The target was the DNA mimic protein DMP19 C-terminal domain-containing protein from Flavobacterium.

Target sequence: MNIDLLKLKEKLKILSDDDFDFEVADYLLTVKFDGKPLSQIQRQVVSTNILDNEVFNGGFDQFYLNNEDEYIDDAIDGLREFGATKFLELAIKSKEIYLRDKELYTSDRNPYFDPLDDKFYELDHYGELRINYVKAHLDEIIE

Starting minibinder sequence: SRREERRREEIERFRRLILRLLEKLAERTGGSDDIEELLDIFNRSDDGGDFDRLGDVYRAVERLLEELRR

The two are predicted to dock like this:
């Protein structure tokens, strides 16, 4: 086992939930940007984090503008695995809108995303479910 | 409101994550003109540019990391 990974796992054990979620996202993004392939479980975790970052910042329209379909399938799989049922429904509907409308060229925000954005912001966020999932699978995710 | 506060907290978390990635990029390259430009854009979060959204800054960082690995 890599000593840097051991140190990361020991650090994660003493963090608050918010700091835990942040450090896991930071680790997985670093692995990704180093060019190392991510496993399915790692992709599920990081893709839901990317979804969150984009949707909170600029809505589902921004998520698809910046990423197209790169992360949505792994994010859907992650939401399903976490048991985040209400957010899973939003993500599935967002993909349907993206696929229906992606052939339209426009510089304007797609307004069909707005009701999904509103629900995403209104719901109690699923972050606790992701954190619990990562804790239950820590050795598979931090490898 | 509570909704606005949660969203602000999540945006601040995203901002913190972007800064971490920029710092790692700077360490790996020894600091280049491209990285200094991204840091300037990130630090000057004003209303006037294409980078007034954090997602756009993140995408620019990702692109630069891919260029540097080639």
């Amino acid at each position: 086992m890599n000593i840097d990974l051991l140190k990361l796992k020991e650090k994660l054990k003493i963090l608050s939930d918010d700091d835990f979620d942040f450090e896991v996202a930071d680790y997985l993004l670093t692995v990704k940007f180093d060019g190392k392939p991510l496993s399915q479980i790692q992709r599920q975790v990081v893709s839901t984090n990317i979804l969150d970052n984009e949707v909170f910042n600029g809505g589902f329209d921004q998520f698809y503008l910046n990423n197209e379909d790169e992360y949505i399938d792994d994010a859907i799989d992650g939401l399903r695995e976490f048991g985040a049922t209400k957010f899973l429904e939003l993500a599935i509907k967002s993909k349907e809108i993206y696929l229906r409308d992606k052939e339209l060229y426009t510089s304007d925000r797609n307004p069909y995303f707005d009701p999904l954005d509103d629900k995403f912001y209104e719901l109690d966020h699923y972050g606790e479910l992701r954190i619990n999932y990562v804790k239950a699978h820590l050795d598979e995710i931090i490898e | 409101s509570r909704r606005e506060e949660r969203r602000r907290e999540e945006i601040e978390r995203f901002r913190r994550l972007i800064l971490r990635l920029l710092e790692k990029l700077a360490e790996r390259t020894g600091g280049s003109d491209d990285i200094e430009e991204l840091l300037d854009i990130f630090n000057r979060s004003d209303d006037g540019g294409d980078f007034d959204r954090l997602g756009d800054v993140y995408r620019a960082v990702e692109r630069l990391l891919e260029e540097l690995r080639r």

All structures and outcomes described here were computed with a structural model, and remain plausible predictions that no measurement has verified.

In the first step, as a result of R7K, I11N and R59Y, predicted affinity toward the target was gained. In binder helix 1, N11 replaced a nonpolar contact with hydrogen bonds to target N57 and the backbone of target F56, an amide plausibly suiting this polar spot. K7 still lay against target F56 and Y121 but lacked the arginine's hydrogen bonds. In helix 3, Y59 rested against target N66 instead of bonding to its backbone. The contributions could not be separated, and all three changes entered the baseline.

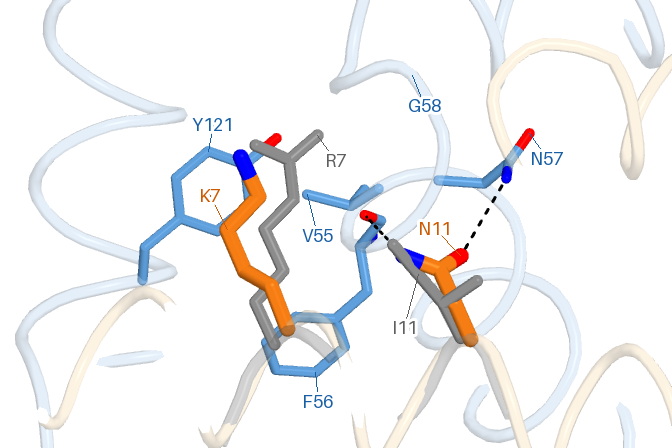
R7K and I11N near target F56, N57 and Y121, with old side chains in gray, new ones in orange and target residues in blue. Only one of the repeated predictions is pictured each time, with dashes for its possible hydrogen bonds; the text counts only contacts that most of the models share.

With F14L, R53K and R69Q, the binder was expected to bind less tightly, and the baseline was kept. L14 met target N53 and N57 as the phenylalanine had, though with a smaller surface. Binder position 53 made no lasting contact in either form. Q69 retained a hydrogen bond to the backbone of target K32 but lost contact with target F33 and D34. Binder Y58 also left F33, suggesting a looser fit along helix 3.

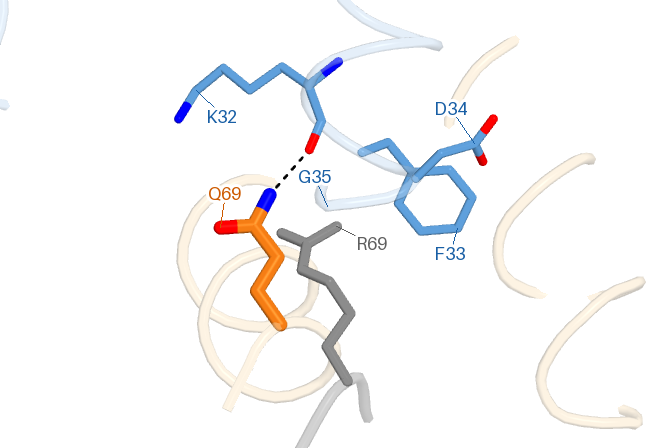
R69Q beside target K32, F33, D34 and G35.

In the L54A variant, the binder's modelled hold on the target was weaker. Both leucine and alanine only grazed target N57, so direct contacts did not explain the loss. Farther away, binder R6 let go of target H125, and binder R2 lost a salt bridge to target D124. The leucine may have supported the packing of the binder's own helices, and it was retained.

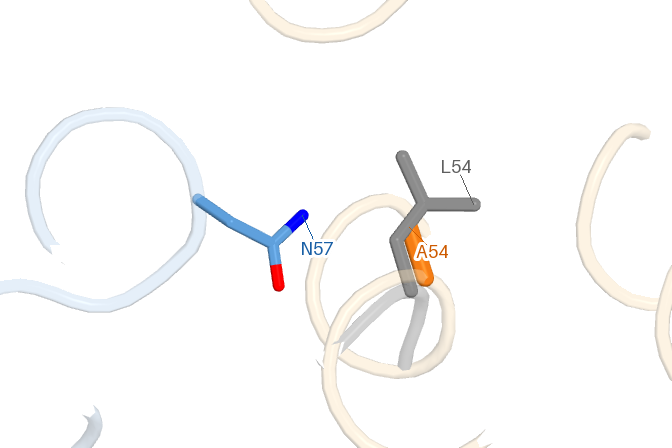
L54A beside target N57.

Relative to the baseline, K24Q made the design an equivalent predicted binder of the target. The glutamine in helix 1 preserved the hydrogen bond and packing with target T30 but gave up the salt bridge to target D26. That charge pair therefore appeared dispensable, perhaps because binder R20 also paired with D26. The change was not adopted.

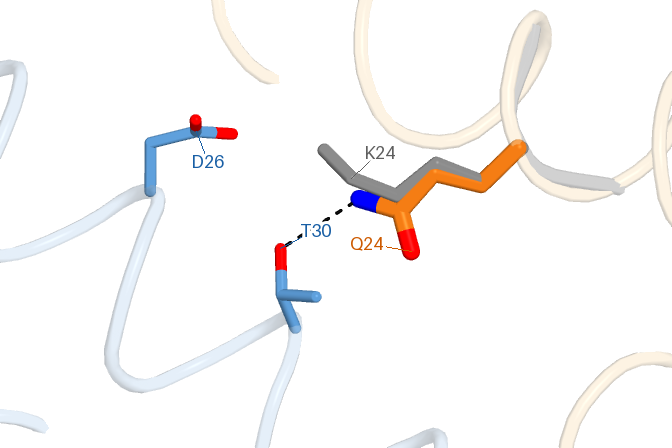
K24Q with target D26 and T30.

The next variant carried E10G, R20K, Y58H and L65E. Toward the target, it was predicted to be the weaker binder, and it was set aside. G10 had no side chain to cover target F56, and K20 kept the salt bridge to target D26 but not the one to E23. In helix 3, H58 lost the tyrosine's contact with target F33, while E65 placed a charge against that same ring. Poorer cover of these aromatic residues was a plausible cause.

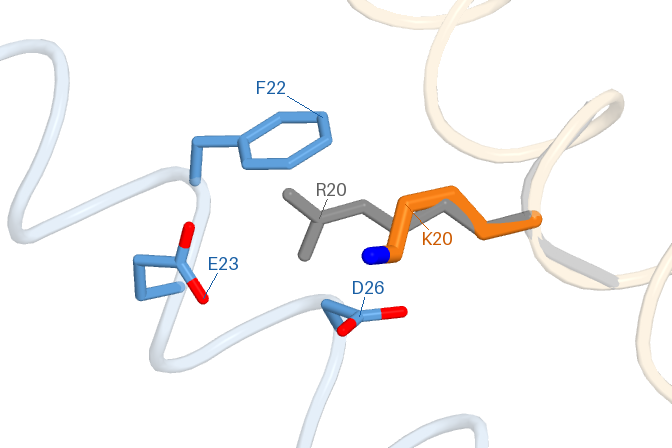
R20K with target F22, E23 and D26.

R6S, R13Y, F51T and Y58L yielded a binder that, compared to the baseline, gripped the target far less firmly in the model. S6 was too short to reach target H125 and only brushed F56. Y13 still formed hydrogen bonds to target D21 and N49, but could not form the salt bridge to D21. T51 preserved a main-chain bond to target N57, whereas L58 lost target F33 and found no other steady partner. With losses spread across both helices, no single change could be blamed, and none was kept.

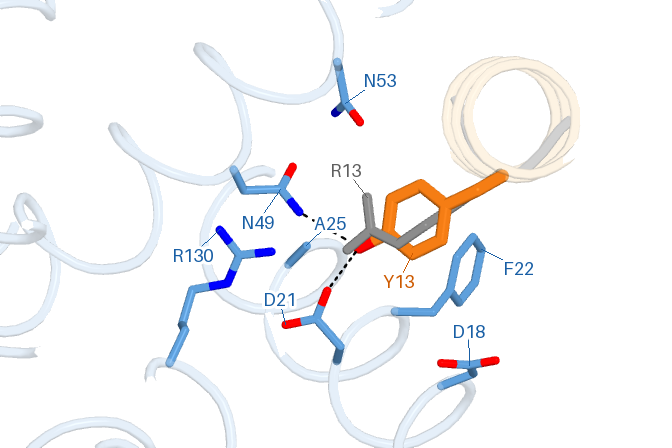
R13Y among target D21, F22, N49 and R130.

As a result of R3K, R6K and E10W, predicted affinity was neither gained nor lost. K3 reproduced the salt bridge to target D118 and the contact with Y121. K6 traded target H125 for hydrogen bonds to the backbone of target Y121 and L123, while the large ring of W10 spread across target D52, F56 and H125. Binder R13 lost its bond to the backbone of target D21. The gains and losses seemed to cancel, and the baseline stood.

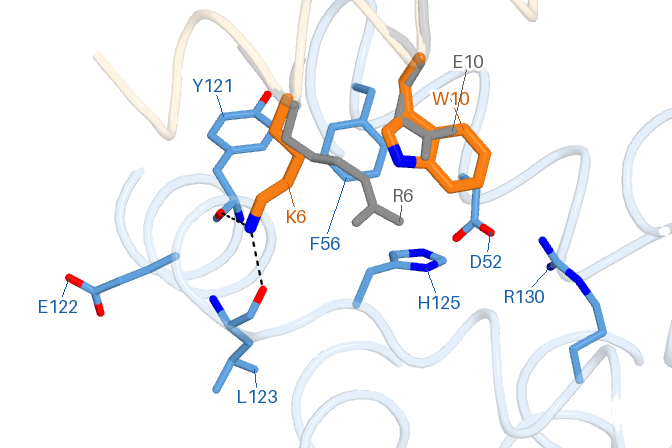
R6K and E10W near target D52, F56, Y121, L123 and H125.

With R6L, E10D, F51L and L54E, the binder was expected to bind far less tightly. The model could not place it reliably, so the new contacts were unknown. Leucine could not supply the hydrogen bond that binder R6 had made to target H125, and aspartate offered less reach toward target F56. F51L and L54E shrank or charged hydrophobic helix 3 residues near target N57, possibly unsettling the fold. The variant was dropped.

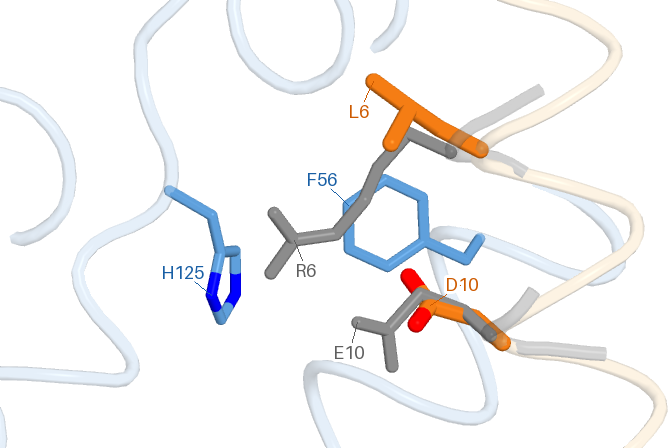
R6L and E10D with target F56 and H125.

In the R69N variant, the binder's predicted hold on the target was stronger. Near the end of helix 3, the arginine had bonded to the backbone of target K32 and F33 and lain against D34 and G35. The asparagine kept just the bond to F33, and salt bridges from binder R2 and E62 also disappeared. The contacts thus did not account for the gain, although a short, neutral side chain may have fitted more easily beside target K32. R69N joined the baseline.

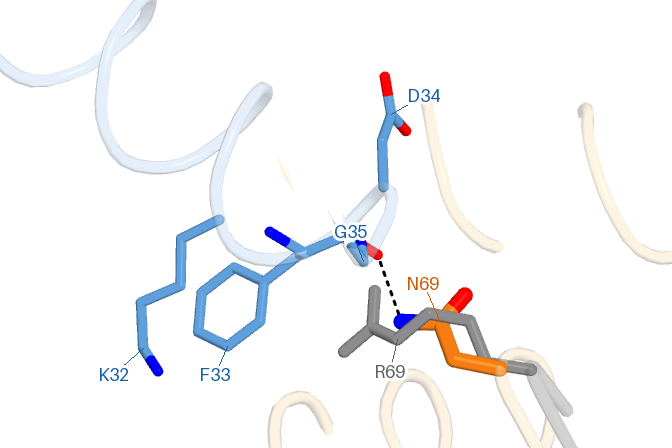
R69N beside target K32, F33, D34 and G35.

Relative to this baseline, E10W alone left the design an equally good binder in the prediction. The glutamate had touched only target F56, whereas the tryptophan also covered D52 and H125. However, binder R6 moved off F56, and binder R13 again lost its backbone bond to target D21. The ring apparently fitted at some cost to its neighbors, and the change was not carried forward at this step.

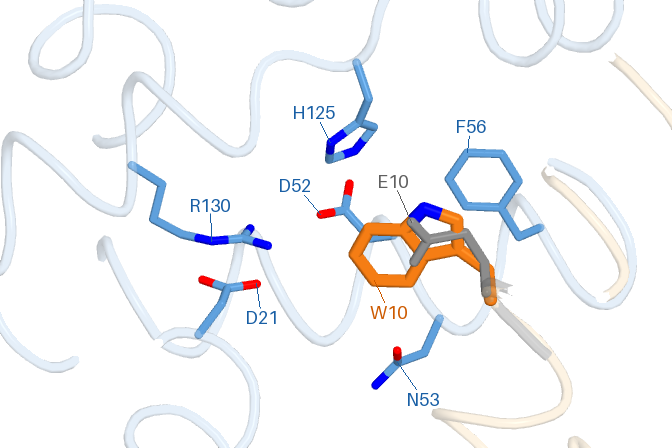
E10W with target D52, F56 and H125.

A variant with K7F, E10I and F14V was then built from the baseline. It was predicted to be much the weaker binder and was discarded. F7 lay against target F56 and Y121, and I10 stayed on F56, but V14 touched only target N53 and no longer reached N57. As with the earlier F14L variant, losing the ring may have left this part of the interface underfilled. Isoleucine and valine also favor helices only modestly.

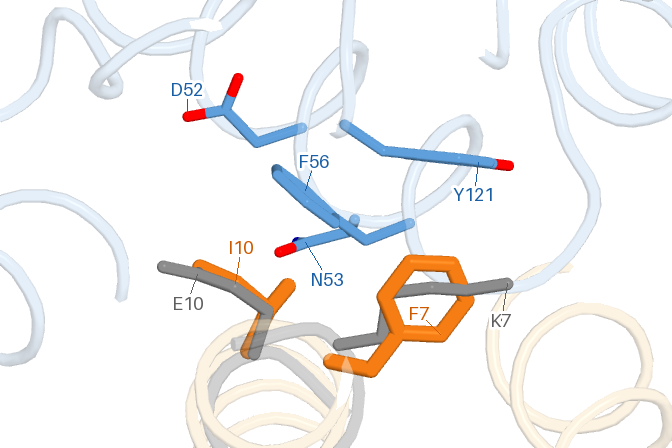
K7F and E10I near target D52, N53, F56 and Y121.

R6G, R16M, E62D and N69Q yielded a binder expected to grip the target less firmly, so the baseline was unchanged. G6 gave up the contacts with target F56 and H125 and probably made helix 1 more flexible. D62 formed a salt bridge to target K32 but lost F33 and Y71. M16 and Q69 preserved the existing contacts with target F22 and F33, respectively, making positions 6 and 62 the more visible sources of the loss.

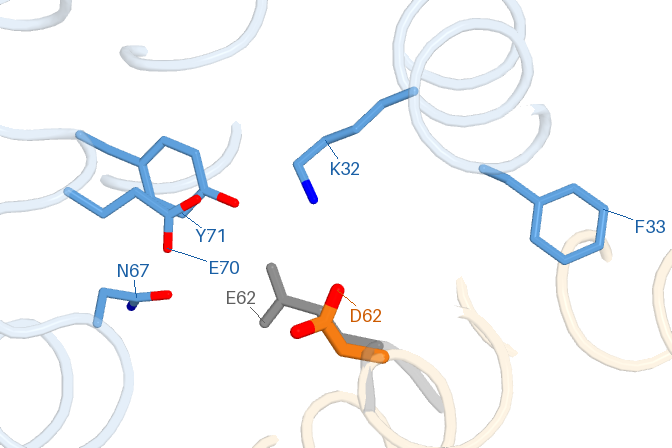
E62D among target K32, F33, E70 and Y71.

As a result of R6K, E10F, R20Y and E62S, computed affinity neither rose nor fell. K6 again bonded to the backbone of target Y121 and L123, and F10 covered the same patch as tryptophan had. Y20 exchanged the salt bridges to target E23 and D26 for a hydrogen bond to T30. S62 stayed against target F33 and removed a negative charge near E70, but lost the bond to Y71. These trades appeared to balance, and none was adopted.

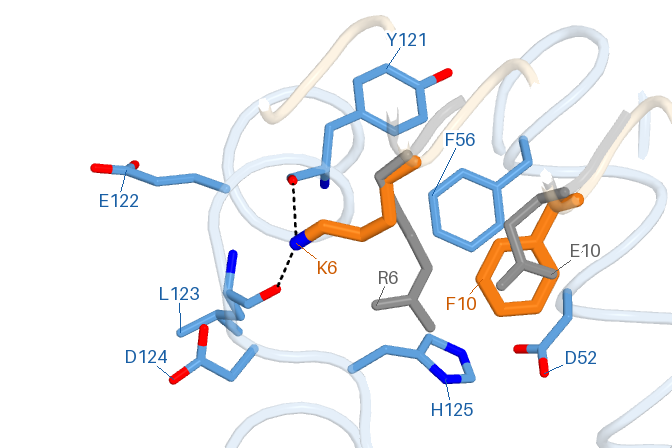
R6K and E10F near target D52, F56, Y121, L123 and H125.

With R3Y, E10L and L17Q, the binder was expected to bind just as tightly. Y3 lost the salt bridge to target D118 but lay along Y121 and E122, and L10 maintained contact with target F56. Q17, in the middle of helix 1, still touched target F22 and L29 and added hydrogen bonds to N49 and N53. The site seemingly tolerated a neutral polar group because partners were within reach. The baseline was retained.

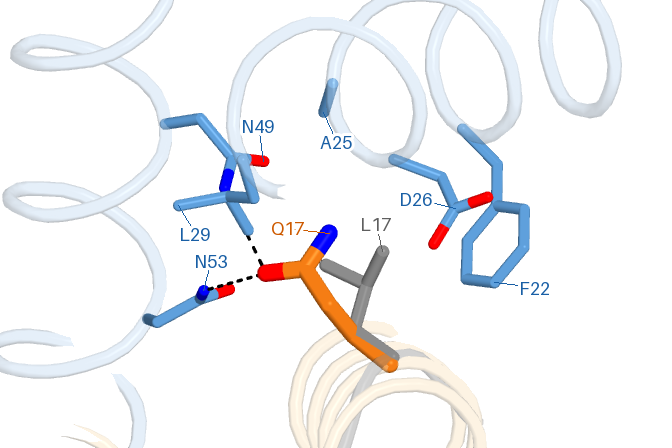
L17Q among target F22, L29, N49 and N53.

In the K24Q variant of the baseline that now carried N69, the modelled hold on the target was unchanged. Glutamine once more kept the contacts with target T30 and forfeited the salt bridge to D26, supporting the view that this charge contributed little. K24 stayed.

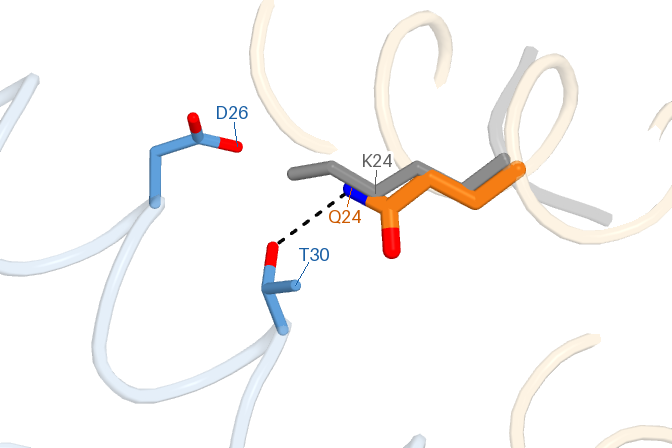
K24Q beside target D26 and T30.

Relative to the baseline, L17P, D52W and L65F made the design a far poorer predicted binder, with no dependable bound arrangement. Binder L17 had nestled among target F22, A25, D26 and L29, and a proline there would be expected to distort helix 1. In helix 3, W52 added bulk where the aspartate had skimmed target N57, and F65 enlarged a residue already against target F33. Helix disruption was a likely but unisolated cause, and all three changes were rejected.

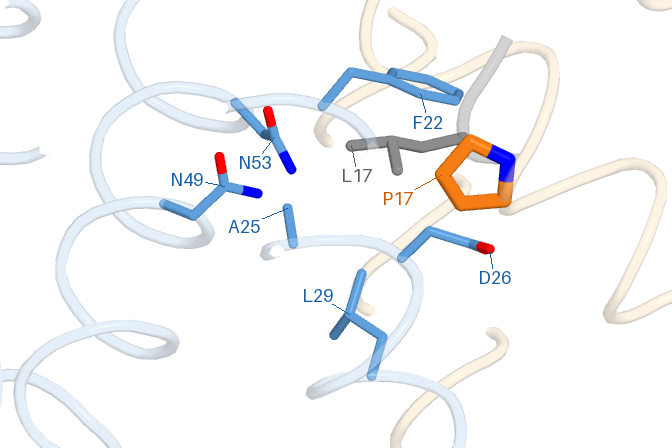
L17P among target F22, A25, D26 and L29, with the variant superimposed on the earlier design's pose.

The following variant combined F14L, R16Y, R20A and L21D. Toward the target, it was much the weaker binder in the model, which found no convincing placement for it. The changes altered the residues facing target N53, N57 and F22, and removed the salt bridges from binder R20 to target E23 and D26. L21D also put a carboxylate where leucine had met target L29 and F33, probably a poor match for a hydrophobic patch on an acidic protein. None was kept.

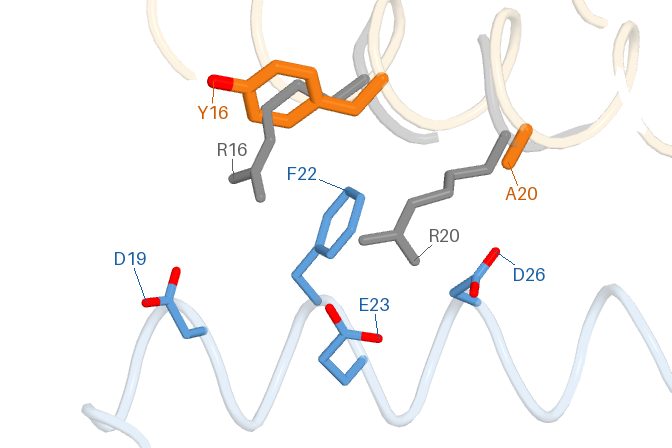
R16Y and R20A near target D19, F22, E23 and D26, with the variant superimposed on the earlier design's pose.

R3N, R6T, R13W and L17R yielded a binder predicted to grip the target far less firmly, again without a trustworthy docked structure. The arginines that had engaged target D118, H125 and D21 were all removed, and a long charged side chain replaced the leucine between target F22 and L29. Lost charge pairing and crowding at positions 13 and 17 could both have contributed. The baseline stood.

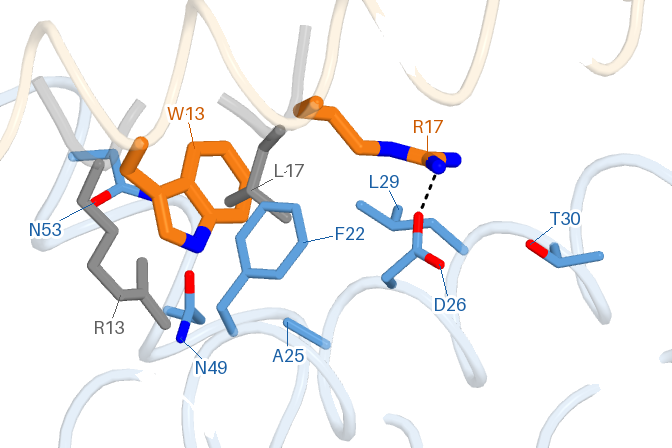
R13W and L17R near target F22, D26, L29, N49 and N53.

As a result of R6K, E10W, L17I and E62V, predicted affinity was gained. K6 bonded to the backbone of target Y121 and L123, while W10 covered target D52, F56 and H125. I17 preserved contact with target F22, D26 and L29. V62 offered target F33 a nonpolar partner and removed the like-charge pairing with E70, at the cost of the bond to Y71. K6 and W10 had brought no gain alongside R3K, which hinted at a role for I17, V62 or the combination, though neither was tested alone. All four changes were carried forward.

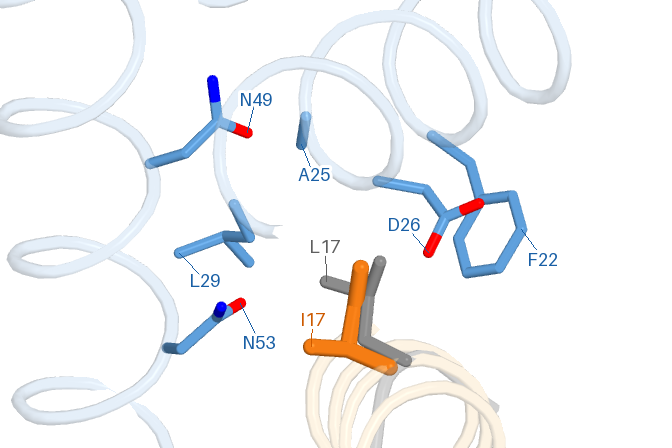
L17I among target F22, A25, D26 and L29.

This variant was the best overall and was predicted to bind far better than the starting design, through a confidently modelled interface. It carried R6K, R7K, E10W, I11N, L17I, R59Y, E62V and R69N.

Final sequence: SRREEKKREWNERFRRIILRLLEKLAERTGGSDDIEELLDIFNRSDDGGDFDRLGDVYYAVVRLLEELNR

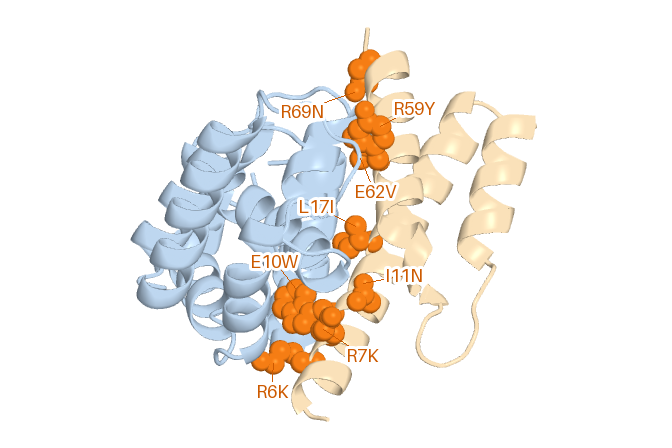
The whole final complex, with the target in pale blue, the binder in pale orange and the side chains that differ from the start as orange spheres.

Overall, the predictions favored a binder whose helix 1 carried most of the interface. They favored lysine or arginine at binder position 6 near target Y121 and H125, asparagine at 11 for target F56 and N57, arginine at 13 for target D21, and phenylalanine at 14 against target N53 and N57. Position 10 accepted an aromatic ring over target F56, though tryptophan alone brought no gain. Position 17 suited leucine or isoleucine between target F22 and L29, with glutamine tolerated, while the salt bridges from positions 3, 20 and 24 appeared replaceable. In helix 3, the preferred design retained L54 and Y58, placed Y59 against target N66, set the nonpolar V62 and L65 against target F33, and bonded to that residue's backbone through the short amide of N69.

The predictions disfavored shrinking L54. They also argued against glycine or proline within helix 1, uncharged residues at position 6, aromatics at 13, smaller residues at 14 or 58, and acids at 21 or 65, although these appeared only in combination with other changes.